The target is an HTH MerR-type domain-containing protein: MIKSKVENIPVGEVSFLTEIPDINKFISSDDDALDFPLSISQLALAAQTSVHTVRNYVLENLVHCEEKTKSGHSLYGLCALKRLKFIRAARAAGLLVVDIKPLLMAIDAGERKVPEDIQKLLLTKIEHRKVFLNLVTNQIEEFCN

The starting design is a 93-residue minibinder: SLMDRNLTIKELIQLIFEVISMIRQVFRLFLGEEGDKKFDIYAFLMMVMGGEEIDEEDQEEIEELLDQLFSIDGSDELSEQFKKFLAYLIFNQ

Co-folded model of the target and the binder:
């Protein structure tokens, strides 16, 4: 029973969770102090993720380079870092990339709100995640008492 | 309720980061204070599984699967193994 639950874990989802960053550093880091522009390796380190993950997001047009070196290597600015951190936070909040894309498009368009159906979907998933985390918290507290 | 509100994108982003704070709280509770409370991952698994006992062979197999899945060495970091398994439960609901 427990064995089958572990065997069904999606590898990509588990890898993200096993690398959950220090939340205080993730949310409140002084990103402006970094020596921009960053290489892809420096960007991944600053966002506490892998270069492979960053490359995938770049290929999906979710994260954009700011400029390229003379040799053709992509360089990334503060906007790319903040966008990457936001995507990682949204994934941890229970949102899929398909859920995040409309929100990112609205941000890029300078919108203040998303369409009502998109907002309802996002809020439903966020609330479901909160309910689950409260249940887990209660289980830990009951077990430890 | 939040479902009836017409939220801005900034408010949605704030709600996302509130979830991140809740995840941090779960991990802080798991790591705990150094009181007299000790988290036993196998007792917790038995509770989740409805009281089914985990024999020695299954226990070794679970540890091996967790090590392979999370790329950890599985030595004295039982709390780390539970933290990763708890993260799996959070993701796989």

Binder helix 1 lies along a largely hydrophobic target surface that includes F86, A89, A93, L123, I126 and L133, and forms a salt bridge with target K130. The preceding loop meets target K113 and Q119, while helices 2 and 4 reach the target's last helix. All structures and binding effects described here are predicted by computation, and none has been measured.

Each variant is made from the best design so far, called the template. Substitutions are always in the binder.

## Variant 1

In L12→W + L69→F + Y88→F, the original L12 touches target L123, Y88 touches target I9, and L69 has no steady partner. The combination is predicted to diminish binding. No reliable pose emerges. Tryptophan may be too bulky at position 12, but its effect is not isolated.

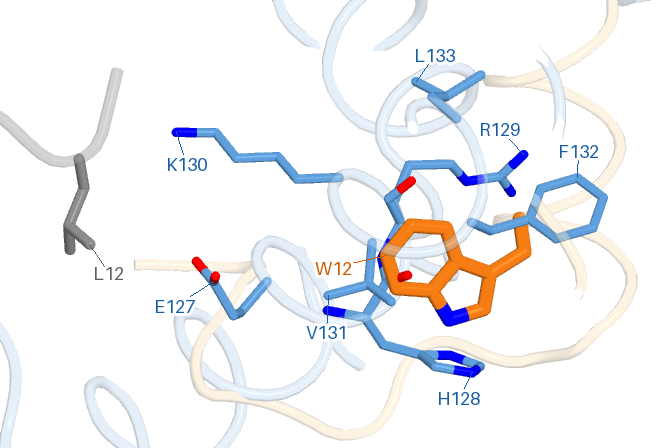
L12→W laid onto the template's pose near target R129 and K130, with the old side chain gray, the new one orange and target residues blue. The close-ups each come from a single predicted structure, whose polar contacts are dashed; some don't hold up in repeat predictions, and the text doesn't count them.

## Variant 2

I16→Y + E18→M + L89→V replaces an isoleucine nestled among target F86, A89, A90 and L95, the glutamate paired with target K130, and a leucine grazing target F132. Predicted binding diminishes sharply, and the binder's placement becomes uncertain. Crowding at position 16 and the missing salt bridge are both plausible causes.

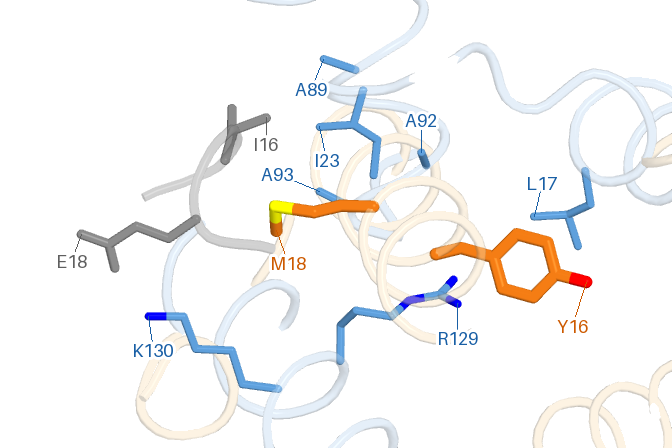
I16→Y + E18→M laid onto the template's pose, with target A89, A93 and K130.

## Variant 3

M22→E changes a methionine resting on target K130 and L133. This is predicted to diminish binding, with no dependable pose. Although glutamate could pair with the lysine, it probably covers the leucine poorly and is costly to pull out of water.

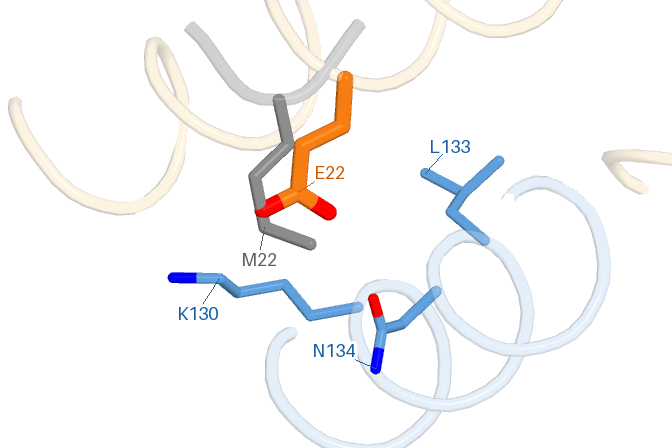
M22→E beside target K130, L133 and N134.

## Variant 4

V19→S alters a valine seated against target A93, R129 and K130. Computed binding is greatly diminished, and no clear complex forms. Serine is smaller and polar, so it likely gives up packing against the alanine and the carbon stems of the basic residues.

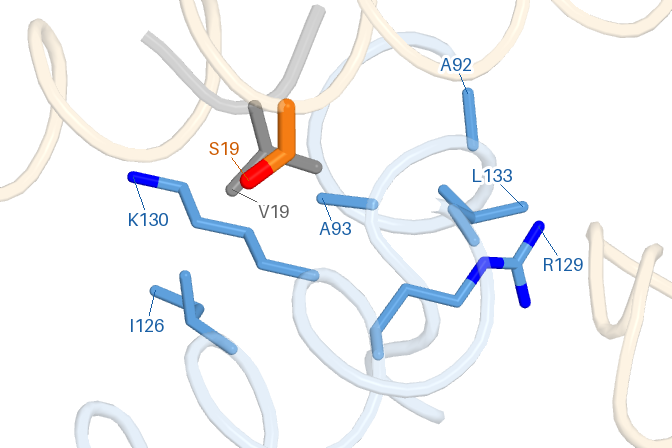
V19→S among target A93, R129 and K130.

## Variant 5

N6→L replaces a loop asparagine touching target K113. The prediction is for much diminished binding. Without a trustworthy pose the cause is unclear, though this charged neighborhood may prefer a polar side chain.

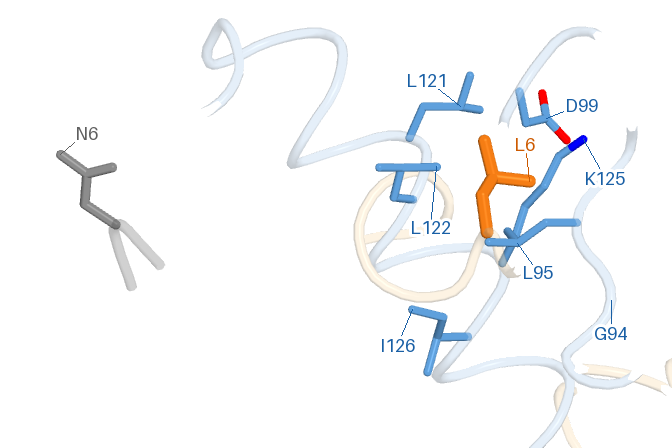
N6→L laid onto the template's pose, with target L95, L122 and K125.

## Variant 6

L15→A + M22→Y + L29→F changes helix 1 where L15 meets target I126, M22 meets target K130 and L133, and L29 meets target I140. Predicted binding is about the same, so the template stays.

Y22 additionally reaches target N134 and F29 reaches target E141, while A15 only brushes the surface and hydrogen bonds are lost elsewhere. Gains and losses may cancel.

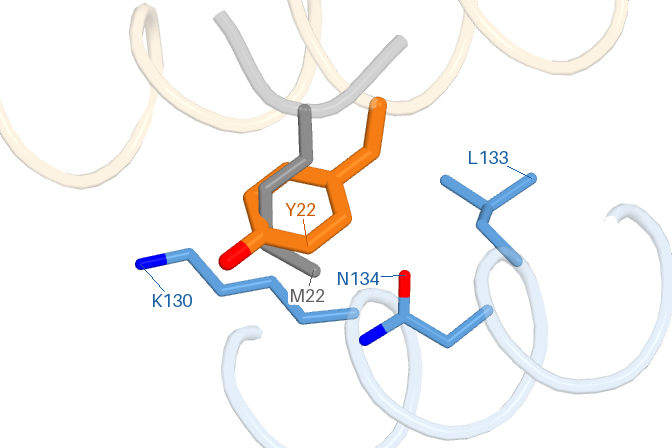
M22→Y with target K130, L133 and N134.

## Variant 7

In I9→W + L12→F + F27→V, the original I9 is surrounded by target residues including L103, I107 and V114. L12 contacts target L123, and F27 contacts target I20. Together the substitutions are predicted to diminish binding, leaving the pose unresolved. The larger rings may not fit, or valine may be too short at position 27.

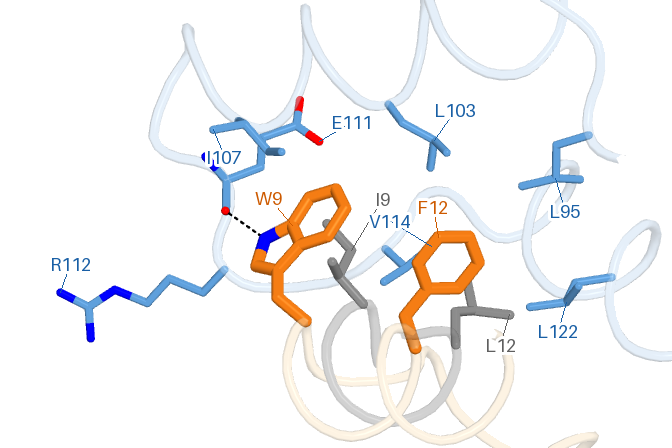
I9→W + L12→F near target L103, I107, V114 and L122.

## Variant 8

L65→Q affects a helix 3 leucine with no lasting target contact. Modelled binding is essentially unchanged, and the substitution is not kept. Glutamine also finds no partner. The pose shifts and helix 2 loses contacts with target F143 and N145, suggesting that these contribute little.

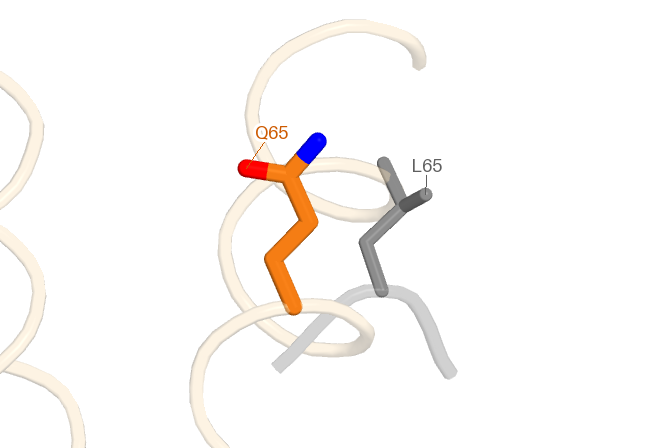
L65→Q with the old binder laid onto the new pose and no target residue close enough to draw.

## Variant 9

L89→I reshapes the leucine that grazes target F132. Predicted binding holds level, leaving the template in place. Isoleucine packs more fully against that ring and binder D58 gains a salt bridge with target R91, but binder I16 loses target A89. New contacts need not bring a net gain.

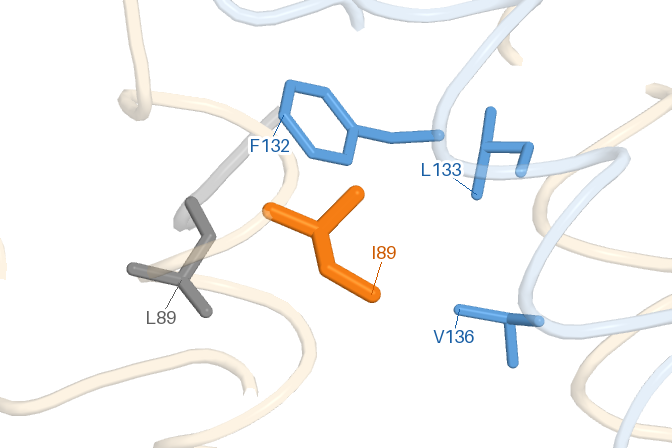
L89→I near target F132, L133 and V136, with the old binder laid onto the new pose.

## Variant 10

F17→E + I20→A + L66→M removes a ring touching target F26, I27 and A89, shortens a side chain touching target I23, A89 and A92, and replaces an unengaged leucine. The set is predicted to leave binding much as it was and is not carried forward.

E17 retains target I27, A20 adds target A93, and M66 reaches target F132. A shifted pose may compensate for the lost bulk.

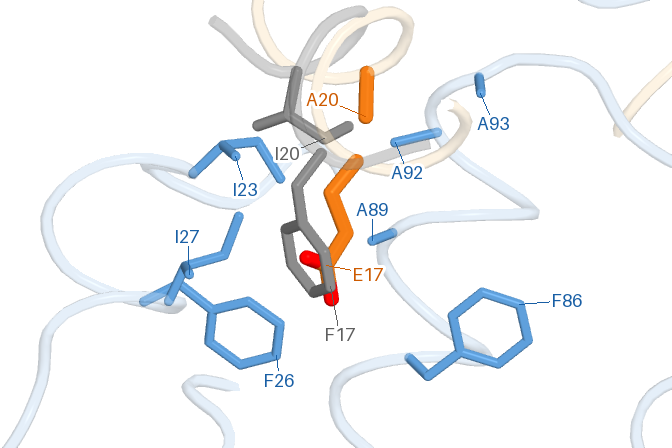
I20→A + F17→E facing target I23, F26, I27 and A89.

## Variant 11

N6→Q returns to the asparagine beside target K113. It is predicted to boost binding, and this variant becomes the template.

Q6 keeps that contact, adds target E116 and hydrogen-bonds to the backbone of target V114. Glutamine's extra methylene probably brings its amide within reach of the backbone, a bond that leucine's side chain cannot make.

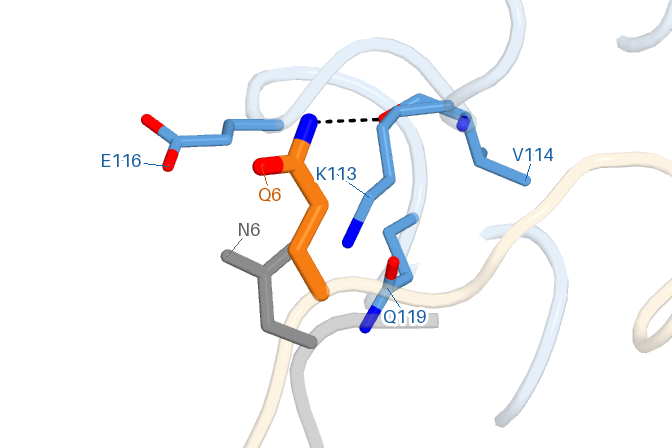
N6→Q with target K113, V114 and E116.

## Variant 12

Y42→F + E52→K + E61→Y changes three residues that lack steady target contacts. A large boost in binding is predicted, and all three enter the template.

Y61 settles against target V6, while F42 skims target A92 and K52 skims target M1 and K5. As the pose shifts, binder L7, L15 and I16 gain packing, though other contacts disappear. The new aromatic contact may help, but this variant alone cannot assign credit.

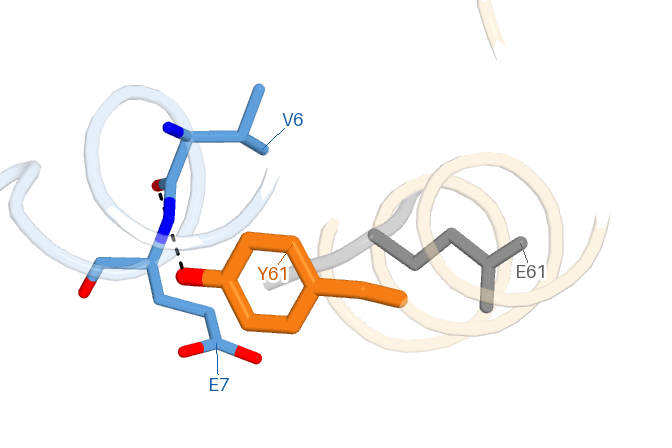
E61→Y near target V6 and E7, with the old binder laid onto the new pose.

## Variant 13

Y61→E reverts only the tyrosine lying against target V6. Binding is predicted to diminish markedly. E61 merely brushes target T53, and the packing just gained by binder L7, L15 and I16 is lost. Tyrosine therefore matters in this template, perhaps by favoring a pose that seats helix 1 better.

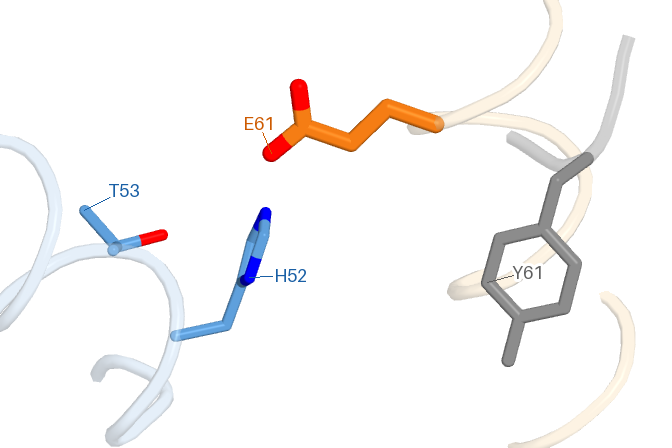
Y61→E near target H52 and T53, with the old binder laid onto the new pose.

## Variant 14

In I20→Y + D58→E + L89→D, binder I20 starts against target A89, A92 and A93, D58 against target I2, and L89 against target R129. The result is strongly diminished predicted binding.

Y20 reaches target I20 and F26 and hydrogen-bonds to target R88, but E58 and D89 are disengaged. The ring may displace the helix from the alanine patch, although either other substitution could also be responsible.

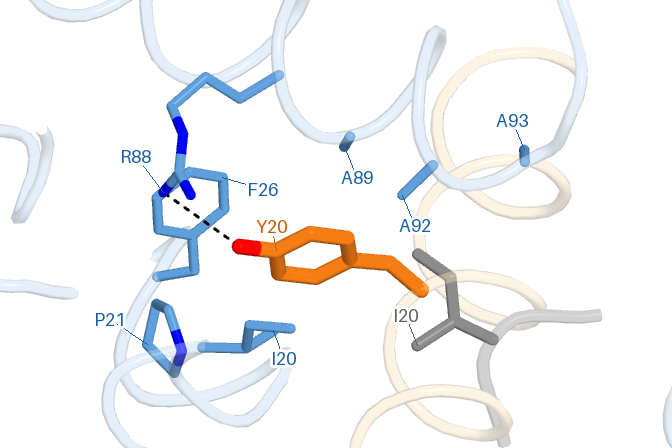
I20→Y among target F26, R88, A89 and A92.

## Variant 15

I23→Q + K52→G + Y61→E changes residues that respectively touch target L133, skim target M1 and K5, and rest on target V6. This is predicted to diminish binding substantially.

Q23 keeps its partner and hydrogen-bonds to target R129 and the backbone of target A92, while G52 and E61 make no steady contact. Since Y61→E is damaging alone, the effect of Q23 remains unknown.

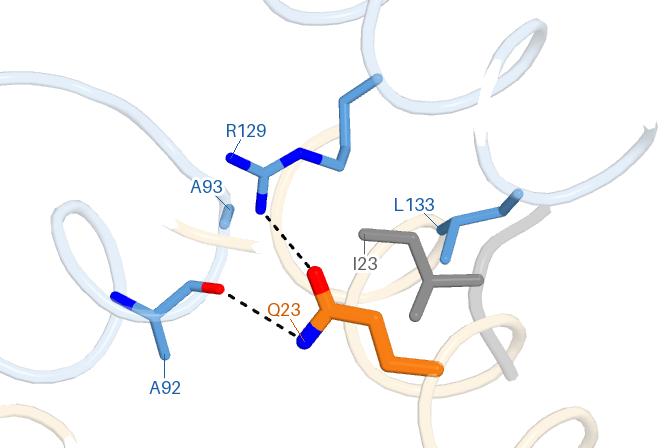
I23→Q with target A92, R129 and L133.

## Variant 16

In F17→E + D40→E + F44→Q, the original F17 touches target I27, D40 meets target D22 and the backbone of target I23, and F44 touches target L17 and T49. The trio is predicted to boost binding and joins the template.

E40 forms a salt bridge with target R88, Q44 hydrogen-bonds to target T49, and E17 still touches target I27. The polar pairings plausibly secure helix 2, though none is tested alone. Binder Y61 leaves target V6, so that particular contact appears dispensable here.

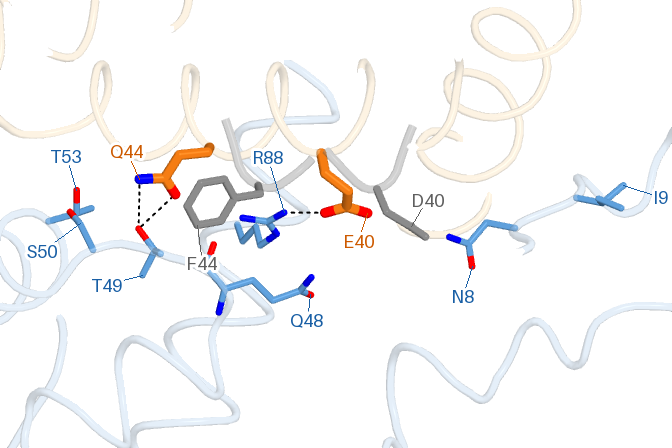
F44→Q + D40→E with target T49 and R88.

## Variant 17

M3→G + L12→R + R24→A replaces a methionine on target L123, a leucine against target V114 and L122, and an arginine just reaching target F26. Computed binding diminishes steeply, and the binder cannot be placed reliably. Burying a charge at position 12 is a likely cost, as is losing the methionine's packing.

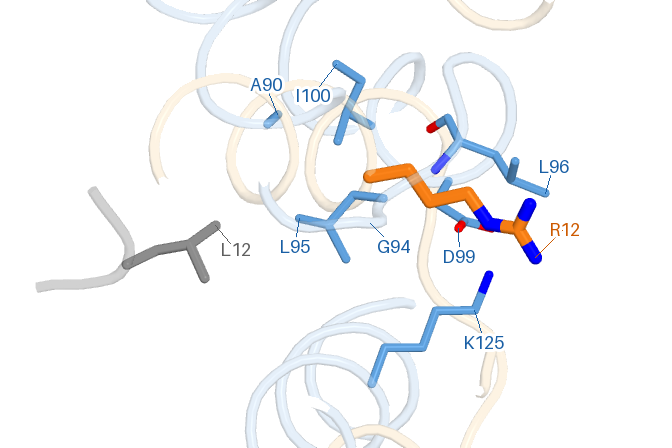
L12→R laid onto the template's pose near target L95, D99 and K125.

## Variant 18

F39→H alters a helix 2 ring in only glancing contact with target A92. It is predicted to diminish binding greatly. H39 has no steady partner, and binder L12, I16 and I20 each lose packing. The slight original contact does not explain so large an effect; phenylalanine may instead support the binder's own fold.

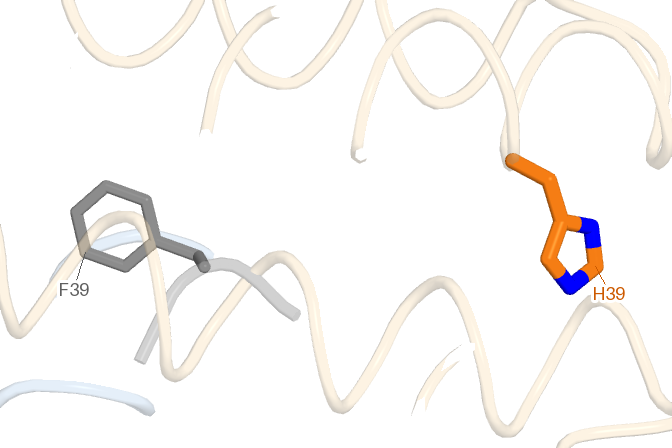
F39→H with the old binder laid onto the new pose and no target residue close enough to draw.

## What the predictions favor

The best design is variant 16, carrying N6→Q + F17→E + D40→E + Y42→F + F44→Q + E52→K + E61→Y and predicted to bind far better than the start: SLMDRQLTIKELIQLIEEVISMIRQVFRLFLGEEGDKKFEIFAQLMMVMGGKEIDEEDQEYIEELLDQLFSIDGSDELSEQFKKFLAYLIFNQ

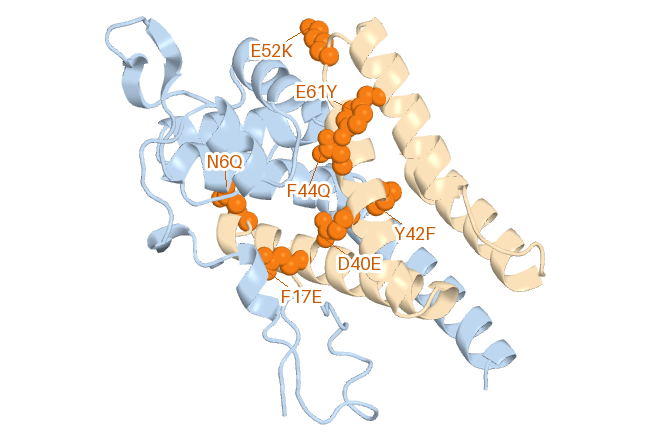
The final complex, with the target pale blue, the binder pale orange and side chains that differ from the start as orange spheres.

The predictions favor a binder whose helix 1 carries the interface with hydrophobic, nonaromatic side chains: I9 and L12 near target V114, I16, V19 and I20 over the target's alanine patch, and M22 against target L133. Polar partners border this core, with binder Q6 bonding to the backbone of target V114, E18 pairing with target K130, E40 with target R88, and Q44 with target T49. Binder F39 and Y61 are also worth keeping, although neither has a steady target contact in the final complex.

Single substitutions argue against leucine at binder position 6, serine at 19, histidine at 39, and glutamate at 22 or 61. Combined substitutions suggest, less firmly, avoiding large rings at 9, 12, 16 and 20, and a positive charge at 12.